The target is cystatin-B from Percomorphaceae.

Target sequence: MAPKMLPVSFTDPRKPDEEIRNICVQMKPEAEKKTGKDYKVFHALEYRSQVVEGVNYLIKVDIGEKDHCLHLLVYQDLSGKNTLTGVKEAKMDDPLEPFNVNTA

Starting nanobody, numbered sequentially along the chain: EVQLVESGGGLVQPGGSLRLSCAASGGTFKYYYAGWFRQAPGKEREFVAAILTDDGSTAYADSVKGRFTISADNSKNTAYLQMNSLKPEDTAVYYCAKQARNAGADWGQGTLVTVSS

Here is the predicted structure of the unmutated complex.
């Protein structure tokens, strides 16, 4: 396992830049639909990237709760379109890891 | 208008090597993504390799993993594809794509690679 390359993994977590914060803001309405909640606070805290044919982003989002946050999966295709592919309710100290998308 | 120019294609024998280059000109974009795609006659375009230029992470199609290496030189705004151990099935027109974050990708016109005895 160690000498053999795993399937393409996400990068180490990084602090968001303005473009990641913009993706986070853009995804807020769809995240609210998927969780059934309205968020007063919705700020990217960190992100990881995975290069595929386009780029998958895994974003940790502050929702204004001390112990809880959201993890978002967002796919940006080669046309520049961002699609929210998954949302996970998580604890603030949960590692930012890829997850299987639950059905609505 | 930005133009992407591929170079480095040609005719090579099986087992040989080529290095493709993709340079951007005619604009000042910061590209976060560079990728190589290829299309053989009668087939659909397929993904070959991509790199995120800000953190250096890469991905490869299974058919080229271990033989091809993508890299980028941010100071020259250029992406490279080093192709080693070439096989006849690598014969295709190779296209470069570069993408700024939250924008559509720009594409080159392609460079032909032929691997034949």
């Amino acid at each position: 396992m160690a000498p053999k390359m795993l399937p393409v993994s996400f990068t180490d977590p990084r602090k968001p830049d303005e473009e990641i914060r913009n993706i986070c803001v853009q995804m807020k309405p769809e995240a609210e639909k998927k969780t059934g909640k309205d968020y007063k606070v919705f700020h990217a805290l960190e992100y990881r990237s995975q290069v595929v044919e386009g780029v998958n982003y895994l974003i940790k989002v502050d929702i204004g709760e001390k112990d809880h946050c959201l993890h978002l999966l967002v796919y940006q295709d080669l046309s520049g379109k961002n699609t929210l592919t998954g949302v996970k309710e998580a604890k603030m100290d949960d590692p930012l890891e890829p997850f299987n998308v639950n059905t609505a | 208008e930005v133009q992407l120019v591929e170079s480095g294609g040609g005719l090579v024998q099986p087992g040989g090597s080529l290095r493709l280059s993709c340079a951007a000109s005619g604009g000042t974009f910061k590209y976060y993504y560079a990728g190589w795609f290829r299309q053989a006659p009668g087939k659909e375009r397929e993904f070959v390799a991509a790199i995120l230029t800000d953190d250096g992470s890469t991905a490869y199609a299974d058919s080229v993993k271990g033989r091809f290496t993508i890299s980028a030189d941010n100071s020259k705004n250029t992406a490279y594809l080093q192709m080693n151990s070439l096989k006849p099935e690598d014969t295709a027109v190779y296209y470069c794509a570069k993408q700024a974050r939250n924008a559509g990708a720009d594409w080159g016109q392609g460079t032909l690679v032929t691997v034949s005895s």

The structures and every effect on binding described here are computed predictions, not measurements.

## Design 1: Y33N/A50S

Y33N/A50S makes predicted binding much weaker. In the starting nanobody, our first reference, Tyr33 of CDR1 lies against target Val51, Glu53, Gly54 and Leu78 and hydrogen-bonds to the Glu53 backbone, while Ala50 of CDR2 only grazes target Val51 and Val52. The variant cannot be placed reliably on the target. I suspect the lost ring, though the two substitutions are not separated here.

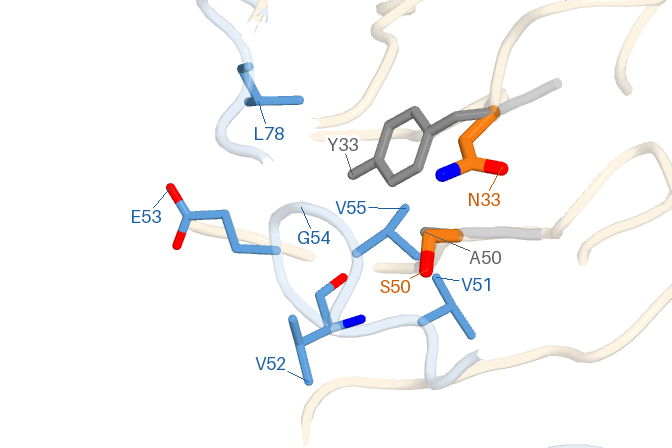
Y33N/A50S overlaid on the reference pose, with old side chains gray, new ones orange and target residues blue, including Val51, Glu53 and Leu78. Here and below, any dashes link polar atoms that lie close in one sampled model; the description keeps to bonds found in a majority of the models.

## Design 2: T58S

Against the target, the T58S variant is predicted to perform better than the reference, and it takes over that role. Threonine and serine at this CDR2 position both just brush target Val8 and Val51. Elsewhere, binder Asn102 gains a hydrogen bond to the target Glu19 backbone, and binder Phe47 loses its packing on target Val52. The local contacts don't explain the gain.

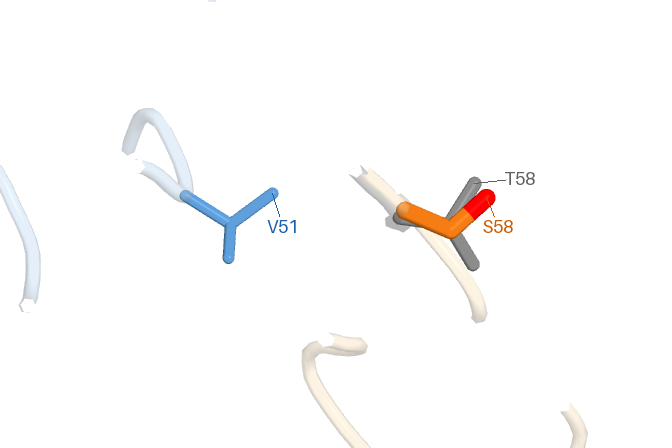
T58S beside target Val51.

## Design 3: Y33D/G104T

My read on Y33D/G104T is a large loss in predicted affinity, with no credible bound structure. Binder Gly104, in CDR3, had only skimmed target Leu78, Ser79 and Gly80, whereas Tyr33 was extensively packed. Aspartate removes that ring and would bring a negative charge near target Glu53, a plausible cause, although the threonine may contribute.

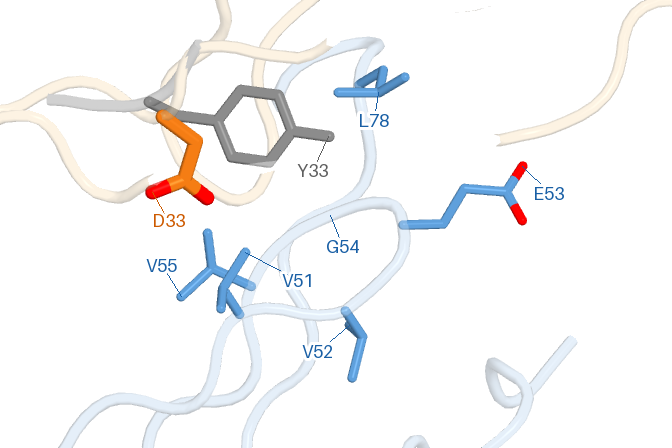
Y33D on the reference pose, with target Val51 through Val55 and Leu78.

## Design 4: Y32H/S57V

Predicted binding after Y32H/S57V is about the same, so the reference stays. Binder Tyr32 rested on target Val55 and hydrogen-bonded to Gln76; histidine holds no steady contact. In CDR2, Val57 grazes target Thr11 and Val51 as serine did, plus Val8 and Ser9. Binder Phe47 regains target Val52, while binder Asp54 loses its salt bridge to target Arg14 and binder Asn102 its hydrogen bond to target Asn82. These changes may cancel, or each may matter little.

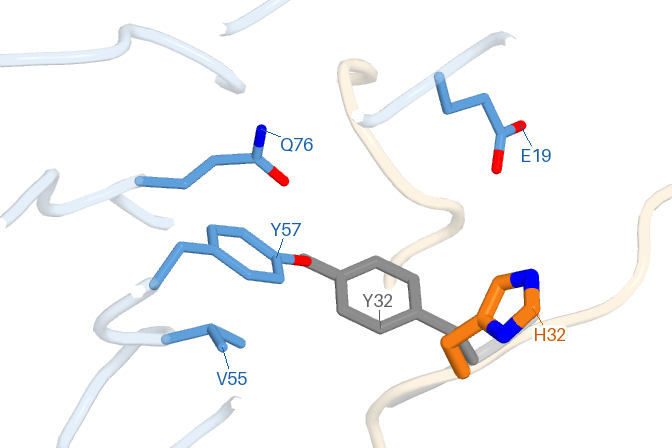
Y32H with target Glu19, Val55, Tyr57 and Gln76.

## Design 5: Q99A

What Q99A produces is essentially unaltered binding in the prediction, and it is not kept. Gln99, in CDR3, hydrogen-bonded to the backbone of target Asp77 and leaned on Leu78. Alanine keeps neither contact, which suggests that glutamine contributes little overall.

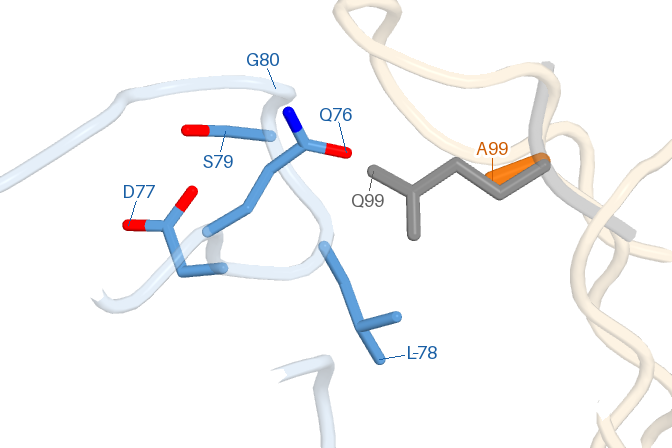
Q99A beside target Gln76 through Gly80.

## Design 6: L52I

I'd flag L52I as looser than the reference in the model. Leu52 of CDR2 packs against target Val51 and Val55, while isoleucine meets Ser49 and Val51. Binder Tyr33 also loses its packing on target Val51 and Glu53, and trades its hydrogen bond to the Glu53 backbone for bonds to the Val52 and Gly54 backbones. Branching closer to the main chain seems to unsettle the tyrosine, so leucine stays.

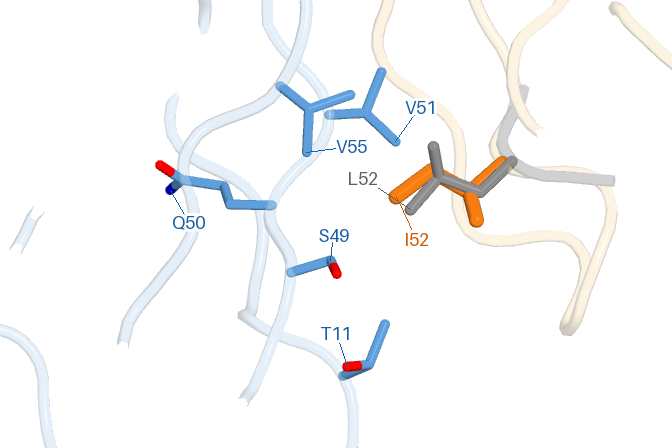
L52I among target Thr11, Ser49, Gln50, Val51 and Val55.

## Design 7: N102S

N102S makes no real difference to predicted binding and is not carried forward. Asn102 of CDR3 packs against target Ile23 and hydrogen-bonds to Gln76, Asn82 and the Glu19 backbone, while serine hardly reaches Glu19. Perhaps those bonds only just repay the cost of stripping water from the polar groups.

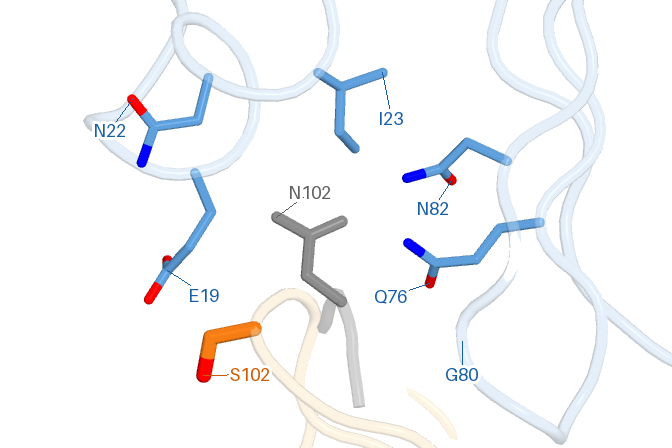
N102S with target Glu19, Ile23, Gln76 and Asn82.

## Design 8: Y32L/L52E

The Y32L/L52E variant is predicted to perform far worse than the reference, and finds no convincing position on the target. Both original residues touched target Val55, with binder Leu52 also covering target Val51. Since design 4 tolerated losing Tyr32, I lean toward blaming a carboxylate set against these valines, but neither substitution is tested alone.

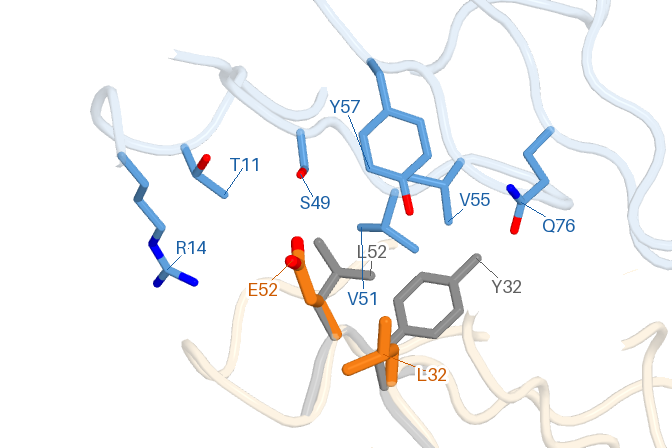
Y32L/L52E on the reference pose, near target Val51, Val55, Tyr57 and Gln76.

## Design 9: Q99V

I read Q99V as a large loss in computed affinity. Glutamine's contacts with target Asp77 and Leu78 give way to an unreliable complex. Alanine shed those contacts harmlessly, so the likelier trouble is valine's β-branched shape, which may crowd its neighbours or distort the base of CDR3.

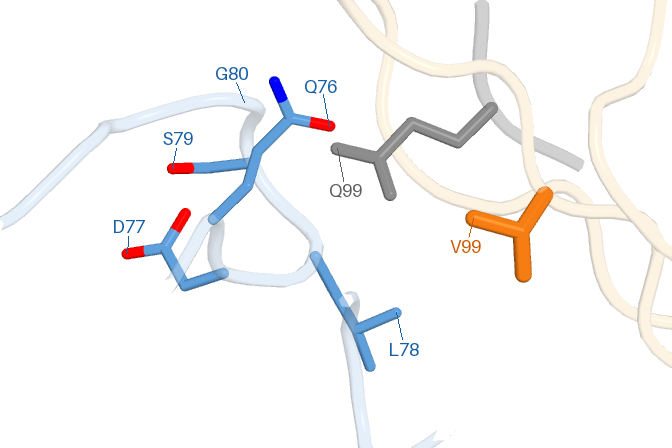
Q99V alongside target Gln76, Asp77 and Leu78.

## Design 10: Y33E

Modelled binding after Y33E is far weaker, with no dependable bound arrangement. This substitution stands alone, so changing binder Tyr33 is enough to do the damage. Glutamate presumably cannot replace the ring against target Val51, Val55 and Leu78, and Glu53 may repel it.

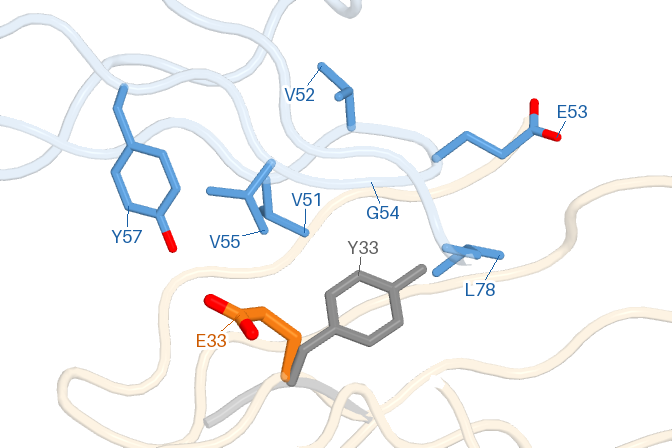
Y33E on the reference pose, with target Val51, Glu53, Val55 and Leu78.

## Design 11: Y33V/D55M

What Y33V/D55M produces is much weaker predicted binding, again without a trustworthy complex. It removes both the Tyr33 ring and the salt bridge from binder Asp55, in CDR2, to target Arg14. Hydrophobicity alone may be insufficient at position 33, though the methionine clouds that inference.

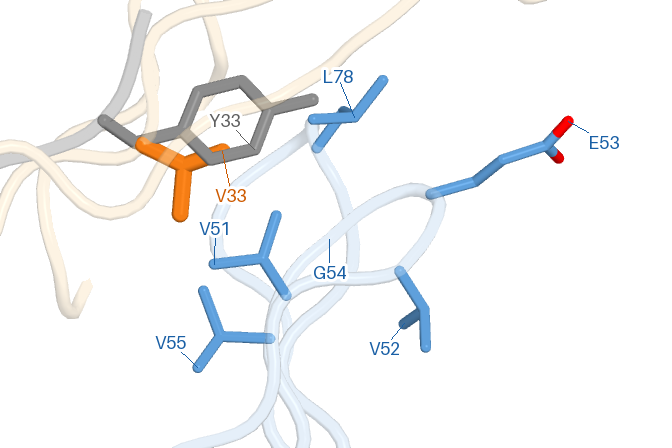
Y33V with target Val51 through Val55 and Leu78.

## Design 12: D55Q/Q99K

I'd flag D55Q/Q99K as tighter in the prediction, and it becomes the reference. Binder Gln55 gives up the salt bridge but still lies against target Arg14, adding packing and a hydrogen bond to Thr11. Binder Lys99 keeps target Leu78 and exchanges the Asp77 backbone bond for packing and a hydrogen bond with Gln76. Long, flexible side chains may suit both sites by packing along their stems and bonding at their tips, though I can't apportion the credit.

The gain comes despite binder Tyr32 and Asn102 losing hydrogen bonds to target Gln76 and Asn82, respectively, and binder Ala105 losing its packing on target Leu78.

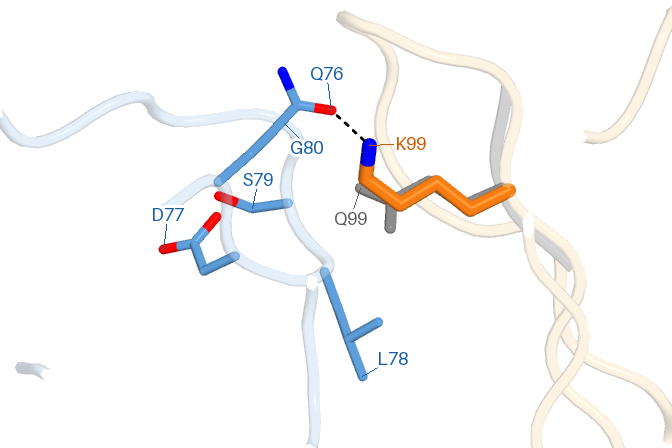
Q99K beside target Gln76 through Gly80.

## Design 13: R101I/G104A

R101I/G104A makes predicted binding stronger, and both CDR3 substitutions are carried forward. Binder Arg101 formed salt bridges with target Asp17 and Glu19, hydrogen-bonded to Tyr47 and Tyr57, and packed against Glu19, Ile20 and Tyr57. Isoleucine here simply rests on Glu19. Binder Ala104 packs against target Ser79, where glycine made a backbone hydrogen bond, and binder Asn102 gains hydrogen bonds to target Glu19 and Asn82. A stiffer, better-seated loop might outweigh the lost charge pairs, but either substitution could be responsible.

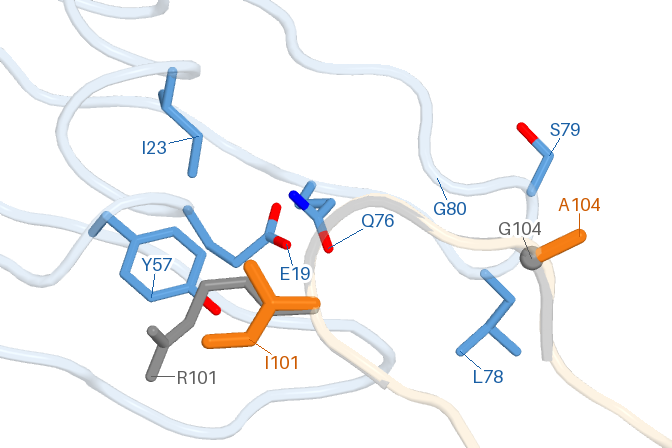
R101I/G104A with target Glu19, Ile23, Tyr57 and Ser79.

## Design 14: F29L

Against the target, the F29L variant is expected to perform on par with the reference, which is retained. Neither side chain at this CDR1 position makes a lasting target contact, consistent with the neutral result.

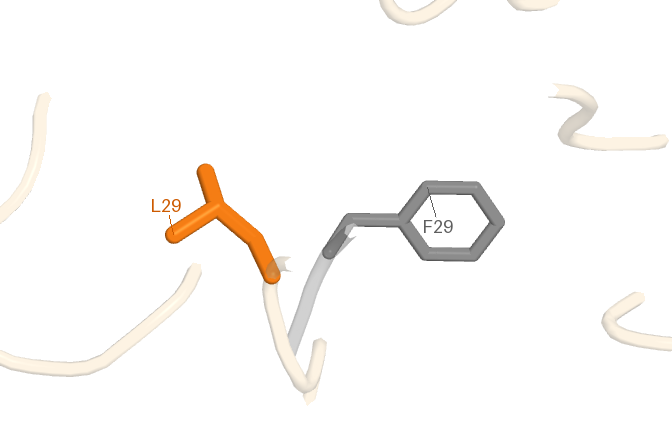
F29L, with no target residue near enough to draw.

## Design 15: A50V/I101R

My read on A50V/I101R is a steep drop in predicted affinity, leaving no well-defined complex. Binder Ile101 had rested on target Glu19, and binder Ala50 had lightly touched target Val51 and Val52. Earlier references accommodated Arg101, so I suspect crowding by Val50, although the arginine now returns to a loop carrying Ala104.

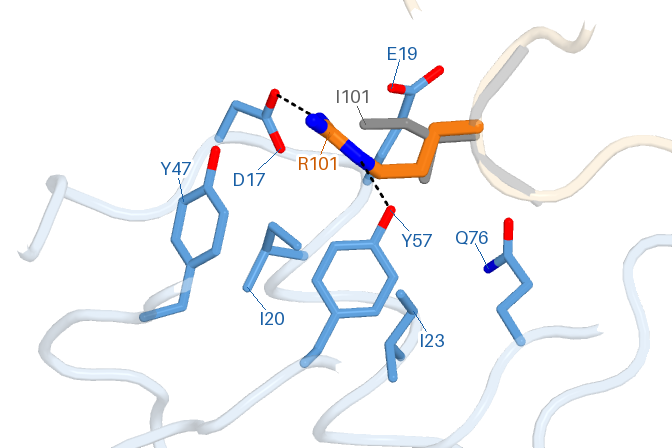
I101R with target Asp17, Glu19, Tyr47 and Tyr57.

## Design 16: Y33K

Computed binding after Y33K is far weaker, and the nanobody's placement becomes uncertain. A positive charge near target Glu53 might look attractive, yet lysine fares as badly as the acids. The common thread appears to be loss of the broad ring spanning the target's Val51 to Val55 turn and Leu78.

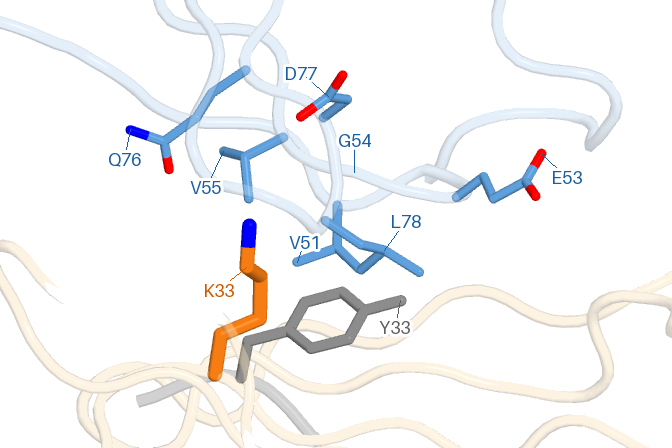
Y33K among target Val51, Glu53, Val55 and Leu78.

## Design 17: Y32N

What Y32N produces is tighter predicted binding, making it the new reference. Binder Tyr32 had packed against target Val55 and Tyr57 and hydrogen-bonded to the latter; asparagine scarcely touches Tyr57. Meanwhile, binder Leu52 picks up packing on target Val55. The smaller residue may let leucine settle, though histidine brought no gain in the different background of design 4.

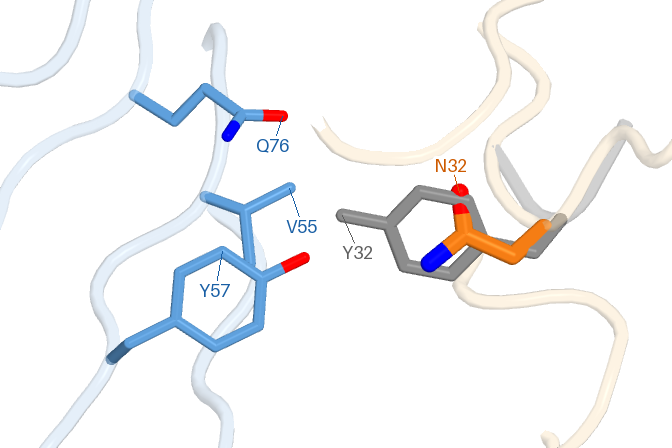
Y32N with target Val55, Tyr57 and Gln76.

## What this target wants

The best design overall is design 17, carrying Y32N/D55Q/T58S/Q99K/R101I/G104A. It is predicted to bind far better than the start, with a confidently modelled interface.

Final sequence: EVQLVESGGGLVQPGGSLRLSCAASGGTFKYNYAGWFRQAPGKEREFVAAILTDQGSSAYADSVKGRFTISADNSKNTAYLQMNSLKPEDTAVYYCAKKAINAAADWGQGTLVTVSS

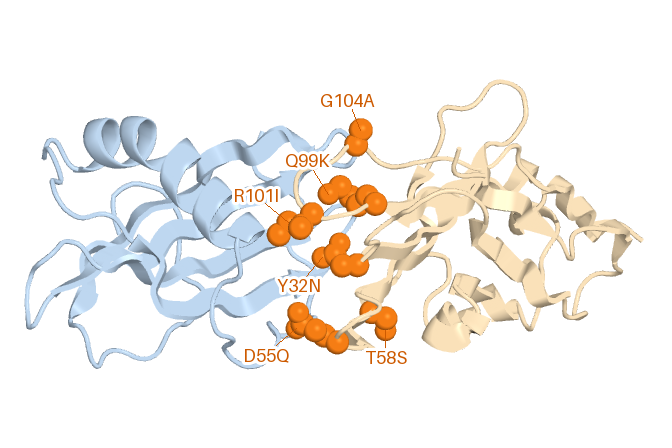
The final complex, with the target pale blue, the binder pale orange and side chains that differ from the start as orange spheres.

Above all, the predictions favor keeping binder Tyr33 against the target's Val51 to Val55 turn and Leu78, with binder Leu52 covering the same valines. In the final model, framework Phe37 and Trp107 and CDR3 Ala105 also meet target Leu78, framework Phe47 covers target Val52 and Glu53, and binder Asp54 pairs with target Arg14, though none of these positions is varied.

Around that core, the favored binder has glutamine at 55 reaching target Thr11, together with lysine at 99 reaching target Gln76. It pairs alanine at 104 with a hydrophobic isoleucine at 101, which ends up against target Glu19, Ile20, Ile23 and Tyr57. Small polar residues are favored at binder positions 32 and 58, asparagine and serine respectively, despite making little contact.

The predictions argue against replacing Tyr33 and against β-branching at binder positions 52 and 99. With less certainty, they also disfavor an acid at 52 and extra bulk at 50. Polar contacts alone are a poor guide to what must stay, since those of Gln99 and Asn102 can go at little predicted cost.